The target was a DinB superfamily protein from Planococcaceae.

Target sequence: MEKMQLIDGLNDYEVFLASLNTSVRTEAEANTPIAEGKWSIAQIIMHLAEWDRFMREERLPQMEQGGEVERLPDVDAFNEAAVKPVASMKFQEVLAHAQKQRALLVREIEGMSDARWHSRFRIGQREMDPAAYFAGILEHDAHHRQQIEDFLA

Starting minibinder sequence: GFTEAQLVERAQEELERVDPGARRSRAVRYARLEDDLYVIPLDSEGGIYMLFVFVDGDEVEAWPVAKSM

Here is the predicted structure of the unmutated complex.
């Protein structure tokens, strides 16, 4: 996938976020779990925002030739911390935060050199480059977008 | 090569090895990123995992990229 096609995909998620200002009508709807034992829309959006921040701050610096992307030791603790602030935020504030984190991530990717964009870093016992990594992140976006759209349908 | 069902089953086995809380998953969406690399979301009792799944002949390695509820 070309870098510009990837950036377009990351920005398409921001367009989807903007649409939620209209399609999510009340704070109650934003904060209702989408199913039993699942997050609400607000929690899903905050989760993605904090993963965008984490990728920009922690994972991107590891994406260099001979680098290594490390696992989070406790992903449940990360997610709990990520969604906890939602309880004290209006939905519009959650959306604004998510838009900001996505824009910062895109800006960082836009500034990456061609050498870094094609670097091969270790992930587990395998290698990949940032292009493949962020193509996978687009699938993560699409998964959660579908989840939200199904709930609002 | 692997069928989609075989690939998902192998990815599930690898996920359970590294995170026992990821029991009874099913694939929600599936994409091929490269010839031997896939991204597979698995919906489990403990949450939804996003996995990079690497295929090398008969071997499969799964690496959890993200988890959500």
């Amino acid at each position: 996938m070309e870098k510009m096609q990837l950036i377009d995909g990351l920005n398409d998620y921001e367009v989807f976020l903007a649409s939620l200002n209209t399609s999510v009508r009340t704070e109650a709807e934003a904060n209702t779990p989408i199913a039993e034992g699942k997050w609400s829309i607000a929690q899903i959006i905050m989760h993605l925002a904090e993963w965008d921040r984490f990728m920009r701050e922690e994972r991107l610096p590891q994406m260099e030739q001979g680098g290594e992307v490390e696992r989070l030791p406790d992903v449940d603790a990360f997610n709990e911390a990520a969604v906890k602030p939602v309880a004290s935020m209006k939905f519009q504030e959650v959306l604004a935060h998510a838009q900001k984190q996505r824009a910062l991530l895109v800006r960082e990717i836009e500034g990456m050199s061609d050498a870094r964009w094609h670097s091969r870093f270790r992930i587990g016992q395998r290698e990949m480059d940032p292009a493949a990594y962020f193509a996978g992140i687009l699938e993560h976006d699409a998964h959660h977008r579908q989840q939200i759209e199904d709930f609002l349908a | 090569g692997f069928t989609e069902a075989q690939l998902v089953e192998r990815a599930q086995e690898e996920l359970e090895r590294v995170d026992p809380g990821a029991r009874r998953s099913r694939a929600v969406r599936y994409a091929r990123l490269e010839d031997d690399l896939y991204v597979i979301p698995l919906d489990s009792e403990g949450g939804i995992y996003m996995l990079f799944v690497f295929v090398d002949g008969d071997e499969v390695e799964a690496w959890p990229v993200a988890k959500s509820m």

All structures and outcomes described here were computed predictions, not measurements.

Round 1 tested A66L, which was predicted to be tolerated, with no real change from the start. On the binder's fourth strand, Ala66 lay against target His140, and the longer leucine also reached target Trp51. Elsewhere, binder Glu34 gained a salt bridge to target Arg120, while binder Trp63 lost contact with target Arg59. The starting design remained the current lead.

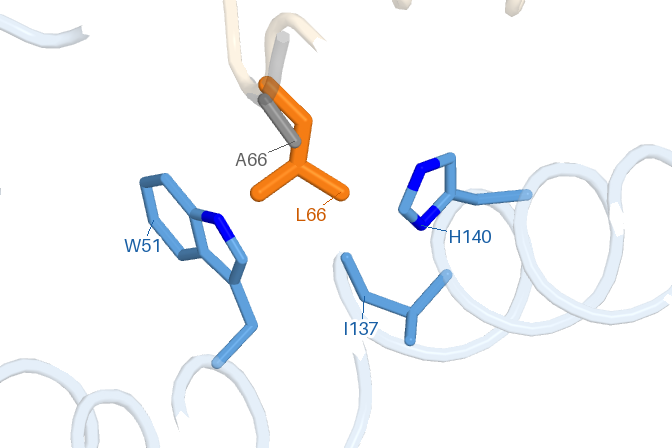
A66L is shown with target Trp51, Ile137 and His140, with the old side chain in gray, the new one in orange and target residues in blue. The close-ups each come from a single predicted structure, whose polar contacts are dashed; the description keeps to bonds found in a majority of the models.

In round 2, D56Q was equivalent by the score and was not kept. Binder Asp56, on the third strand, rested against target Arg126 and formed a salt bridge with it. Glutamine offered a hydrogen bond instead, which suggested that a neutral polar partner could serve about as well as a charged one.

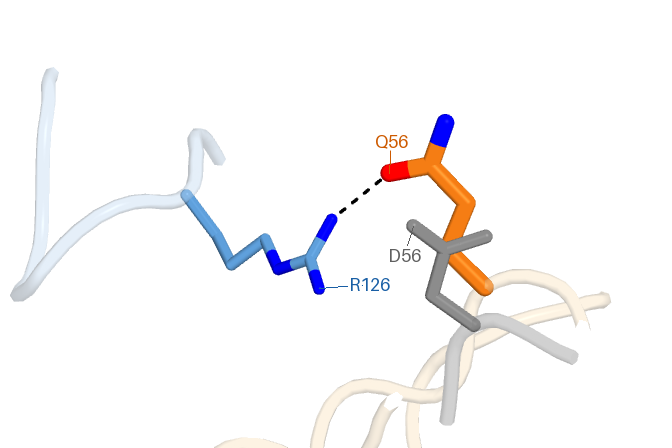
D56Q is shown beside target Arg126.

Round 3 combined D43H/F54Y and was computed to be highly unfavorable. Binder Asp43 had formed a salt bridge with target Lys38, and binder Phe54 had leaned on target Ile123 and Arg126. The variant could not be placed reliably on the target. Removing the charge or adding a hydroxyl to a packed ring might each have been responsible.

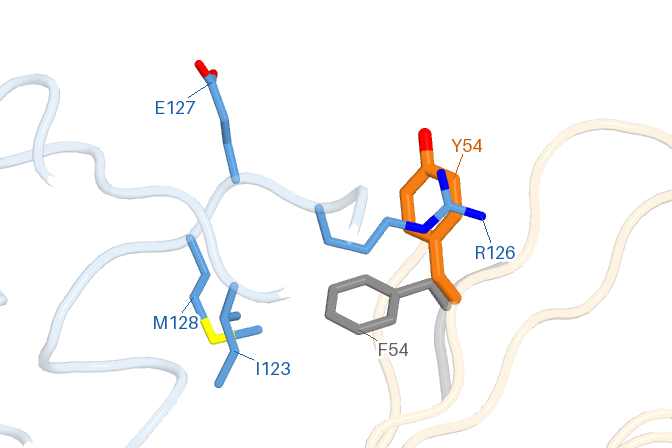
F54Y is shown with target Ile123, Arg126, Glu127 and Met128.

E59Q, in round 4, was computed to be neutral and was set aside. Both glutamate and glutamine at this fourth-strand position only grazed target Arg126, so the charge probably contributed little in this design.

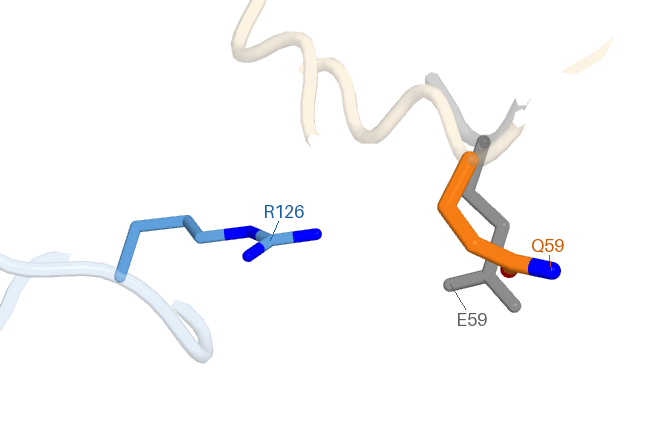
E59Q is shown near target Arg126.

Round 5 introduced Y49W, which was superior by the score. Binder Tyr49, on the third strand, had made no lasting contact with the target, whereas tryptophan reached target Val75. Its larger ring system plausibly buried more nonpolar surface, offsetting the contacts lost between binder Val39 and target Gly136 and between binder Trp63 and target Arg59. This variant became the current lead.

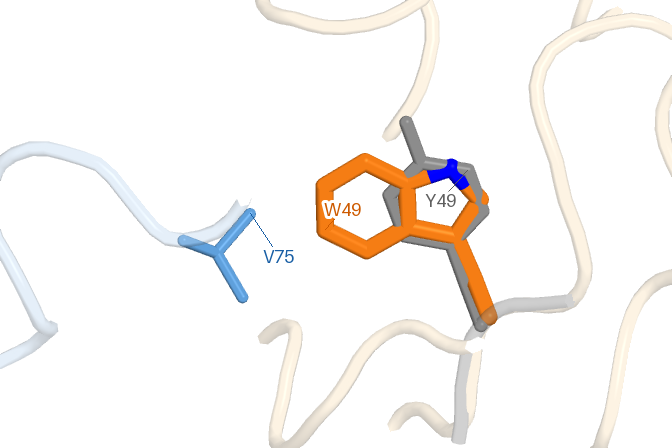
Y49W is shown with target Val75.

In round 6, G46V/A66L was predicted to be advantageous, and both replacements were carried forward. Binder position 46, in a loop, had no stable target contact as either glycine or valine. Binder Ala66 touched target Trp51 in the current lead, and leucine spanned both Trp51 and His140 of the target. Fuller packing against these rings may have helped, as may a less flexible loop. However, A66L alone had been neutral in the starting design and G46V was not tested alone, so neither could take the credit.

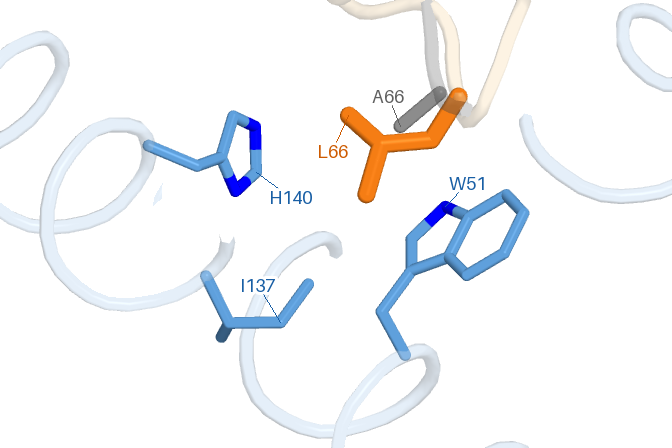
A66L is shown among target Trp51, Ile137 and His140.

L33P/L37S, tried in round 7, was far inferior by the score. On the binder's first strand, Leu33 had covered target Ala135 and Gly136, while Leu37 on its second strand had brushed target Met128 and Ala132. No dependable model of the complex emerged. Proline can disrupt a strand's backbone hydrogen bonding and serine removes nonpolar surface, so either could have contributed.

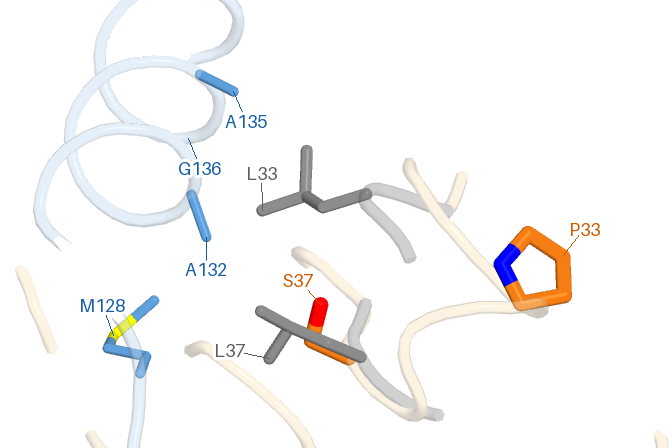
L33P/L37S is laid onto the earlier design's pose, with target Met128, Ala132, Ala135 and Gly136.

Round 8 made the replacement F52L, predicted to be severely damaging. From the third strand, binder Phe52 had nestled among target Ile123, Met128, Tyr133 and Gly136. Leucine retained only Met128, and binder Met50 and Trp63 lost their respective contacts with target Gly136 and Val69. Being hydrophobic was apparently not enough: this patch seemed to need the reach and flat face of the aromatic ring.

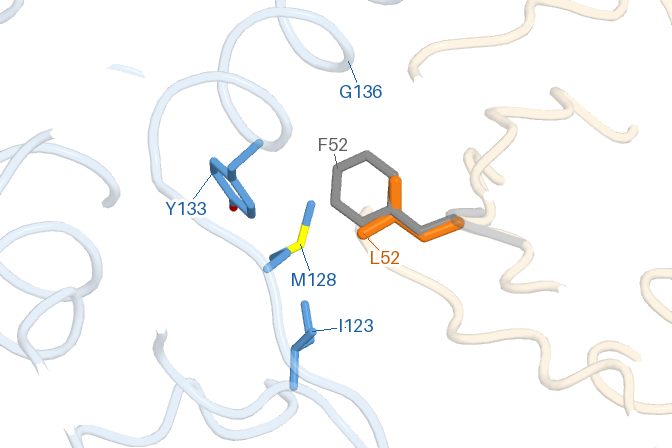
F52L is shown with target Ile123, Met128, Tyr133 and Gly136.

For L33M/W49K in round 9, the computed result was strongly unfavorable. The current lead had set binder Leu33 against target Ala135 and Gly136, and binder Trp49 against target Val75, but the variant's placement was uncertain. A charged lysine would be a poor partner for valine, and flexible methionine might fit less snugly than leucine. The two effects could not be separated.

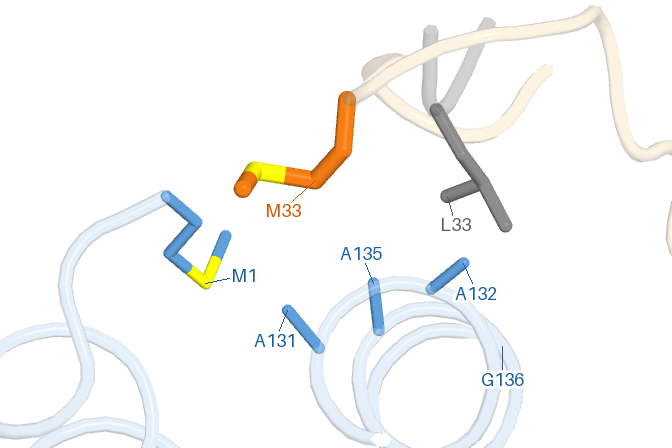
L33M is shown with target Met1, Ala131, Ala132, Ala135 and Gly136.

Round 10 tested W49N, which was inferior by the score. The short, polar asparagine gave up tryptophan's contact with target Val75 and found no steady substitute. New contacts elsewhere, including a salt bridge from binder Glu34 to target Arg120, came with the loss of binder Met50 and Phe52 packing against target Gly136. As in round 5, a large ring able to reach the valine appeared preferable.

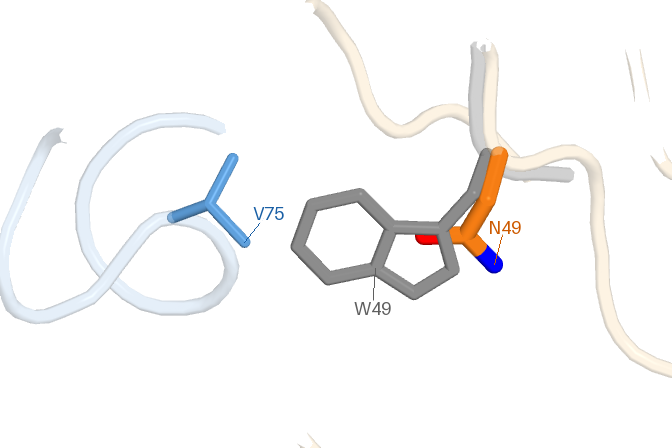
W49N is shown beside target Val75.

In round 11, L37H was computed to be unfavorable. Binder Leu37 had only skimmed target Met128 and Ala132, and histidine made similarly faint contact with target Glu127 and Met128. These marginal contacts did not explain the decline.

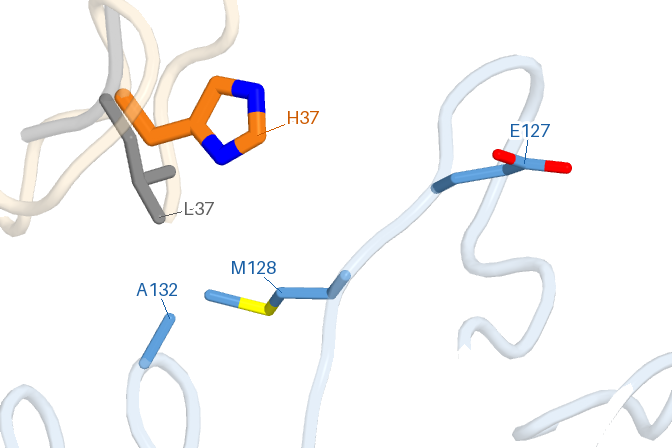
L37H is shown with target Glu127, Met128 and Ala132.

L33F followed in round 12 and was predicted to be very damaging. Phenylalanine kept leucine's contacts with target Ala135 and Gly136 and added target Glu139, while binder Met50 lost touch with Gly136. Alanine and glycine let a partner come close to the target helix, so a bulky ring there may have disturbed the neighboring packing despite touching more of the target.

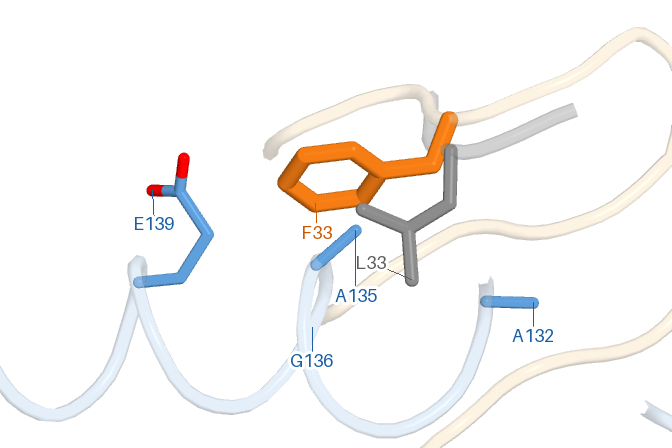
L33F is shown with target Ala132, Ala135, Gly136 and Glu139.

Round 13 brought K67N, which was markedly inferior by the score. On the fourth strand, binder Lys67 had lain along target Val75 and Asp76, forming a salt bridge with the latter. Asparagine kept the Val75 contact and a backbone hydrogen bond to target Asn79, and it added side-chain hydrogen bonds to Asp76 and Asn79. These apparently could not make up for losing the charge pair, along with the backbone hydrogen bond between binder Met69 and target Trp39.

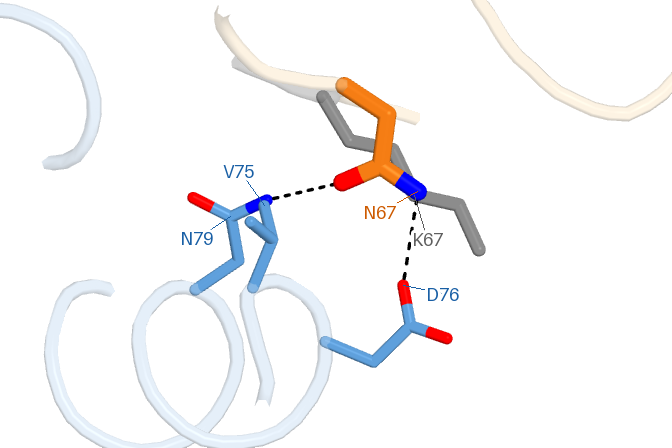
K67N is shown with target Val75, Asp76 and Asn79.

F52S, in round 14, was computed to be highly unfavorable. No trustworthy arrangement of the complex was obtained. A small, polar serine presumably could not cover the surface that binder Phe52 had occupied on target Ile123, Met128, Tyr133 and Gly136, consistent with the result for leucine.

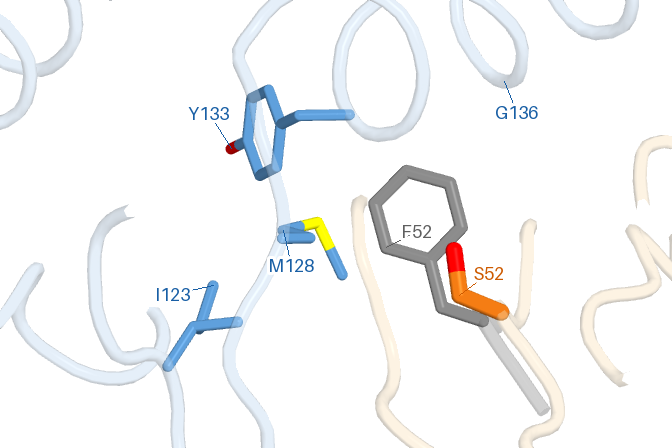
F52S is shown among target Ile123, Met128, Tyr133 and Gly136.

Round 15 paired F52R/E61K and was far inferior to the current lead by the score. The variant's contacts could not be modelled with confidence. Arginine brought a charge to the largely nonpolar site of binder Phe52. Binder Glu61 had lain along target Gly124, Gln125 and Arg126, hydrogen bonding to the Gln125 backbone, and lysine there risked repulsion from Arg126. Either replacement might have been enough.

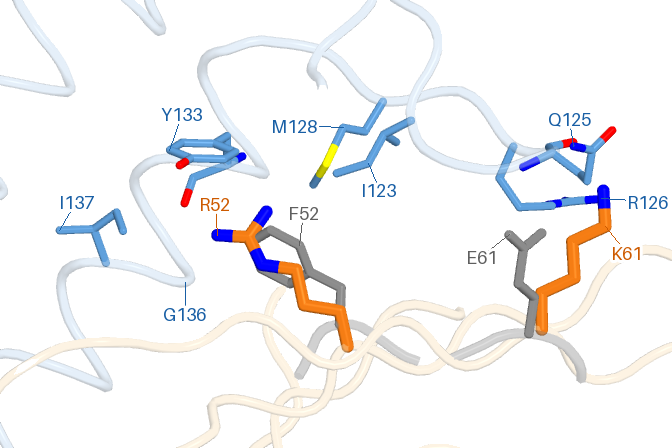
F52R/E61K is laid onto the earlier design's pose, with target Ile123, Gln125, Arg126, Met128, Tyr133, Gly136 and Ile137.

In round 16, R29H was predicted to be tolerated but offered no gain, leaving the current lead unchanged. Binder Arg29, on the first strand, had formed a salt bridge with target Glu139 and touched target His143. Histidine hydrogen bonded to Glu139, which seemed an adequate substitute.

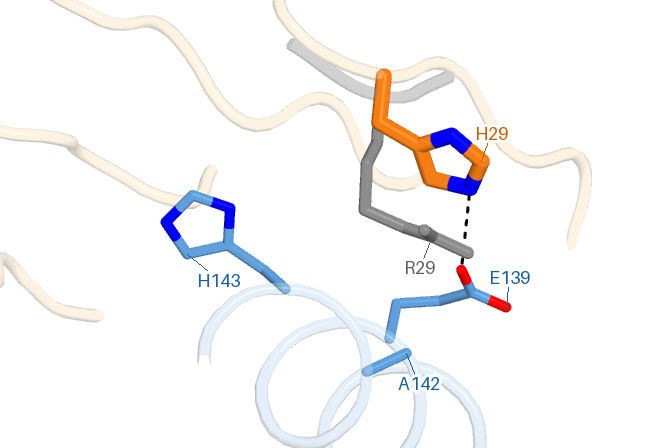
R29H is shown with target Glu139, Ala142 and His143.

The round 17 variant, F54L/D56E, was predicted to be severely damaging. In the current lead, binder Phe54 sat against target Ile123, Arg126 and Met128, while binder Asp56 scarcely reached Arg126. The variant had no reliable bound model. Loss of the aromatic ring seemed the likelier cause, although neither replacement was tested alone.

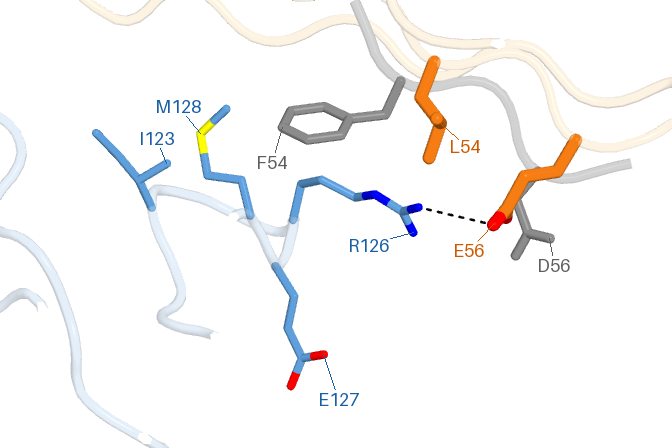
F54L/D56E is shown with target Ile123, Arg126, Glu127 and Met128.

Round 18 tested P41L, which was computed to be favorable and was kept. Binder Pro41, on the second strand, had no persistent target contact in the current lead, whereas leucine settled against target His140 and His143. Binder Arg29 also added packing on target Glu139 and a hydrogen bond to its backbone, and binder Leu37 met target Met128. Leucine probably helped by covering the histidine rings, and removing proline may also have suited the strand.

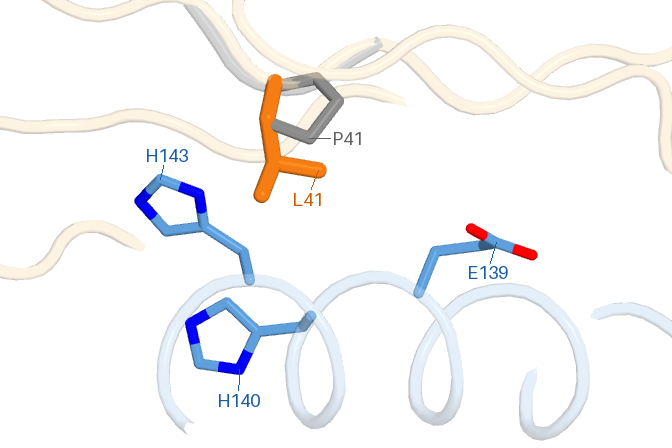
P41L is shown with target Glu139, His140 and His143.

The best design overall carried P41L/G46V/Y49W/A66L. It was far superior to the start by the score, and its interface was predicted with confidence.

Final sequence: GFTEAQLVERAQEELERVDPGARRSRAVRYARLEDDLYVILLDSEVGIWMLFVFVDGDEVEAWPVLKSM

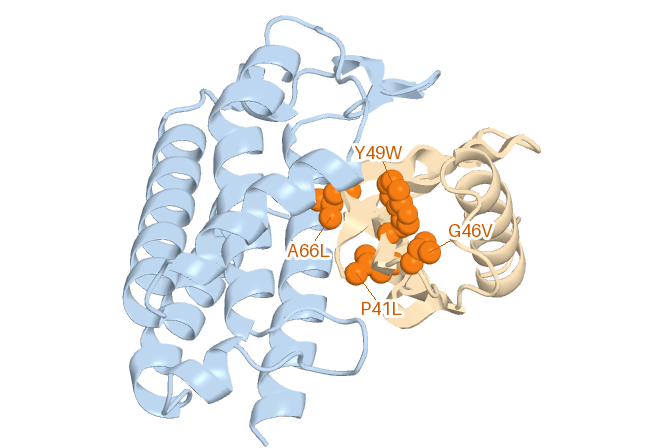
The whole final complex is shown with the target in pale blue, the binder in pale orange and the side chains that differ from the start as orange spheres.

Against this target, the predictions favored strands bearing well-fitted nonpolar side chains. The clearest cases were binder Phe52 against target Ile123, Met128, Tyr133 and Gly136, and binder Leu33 against target Ala135 and Gly136. They also favored binder Trp49 on target Val75, binder Leu41 on target His140 and His143, and leucine over histidine at binder position 37. Support for binder Phe54, Val46 and Leu66 came only from paired replacements. Among polar contacts, binder Lys67 opposite target Asp76 was strongly preferred to asparagine, whereas binder positions 29, 56 and 59 accepted uncharged polar residues.

The predictions argued against giving up the aromatic ring at binder position 52, introducing one at 33, placing a short polar residue at 49, or removing the long, positively charged side chain at 67.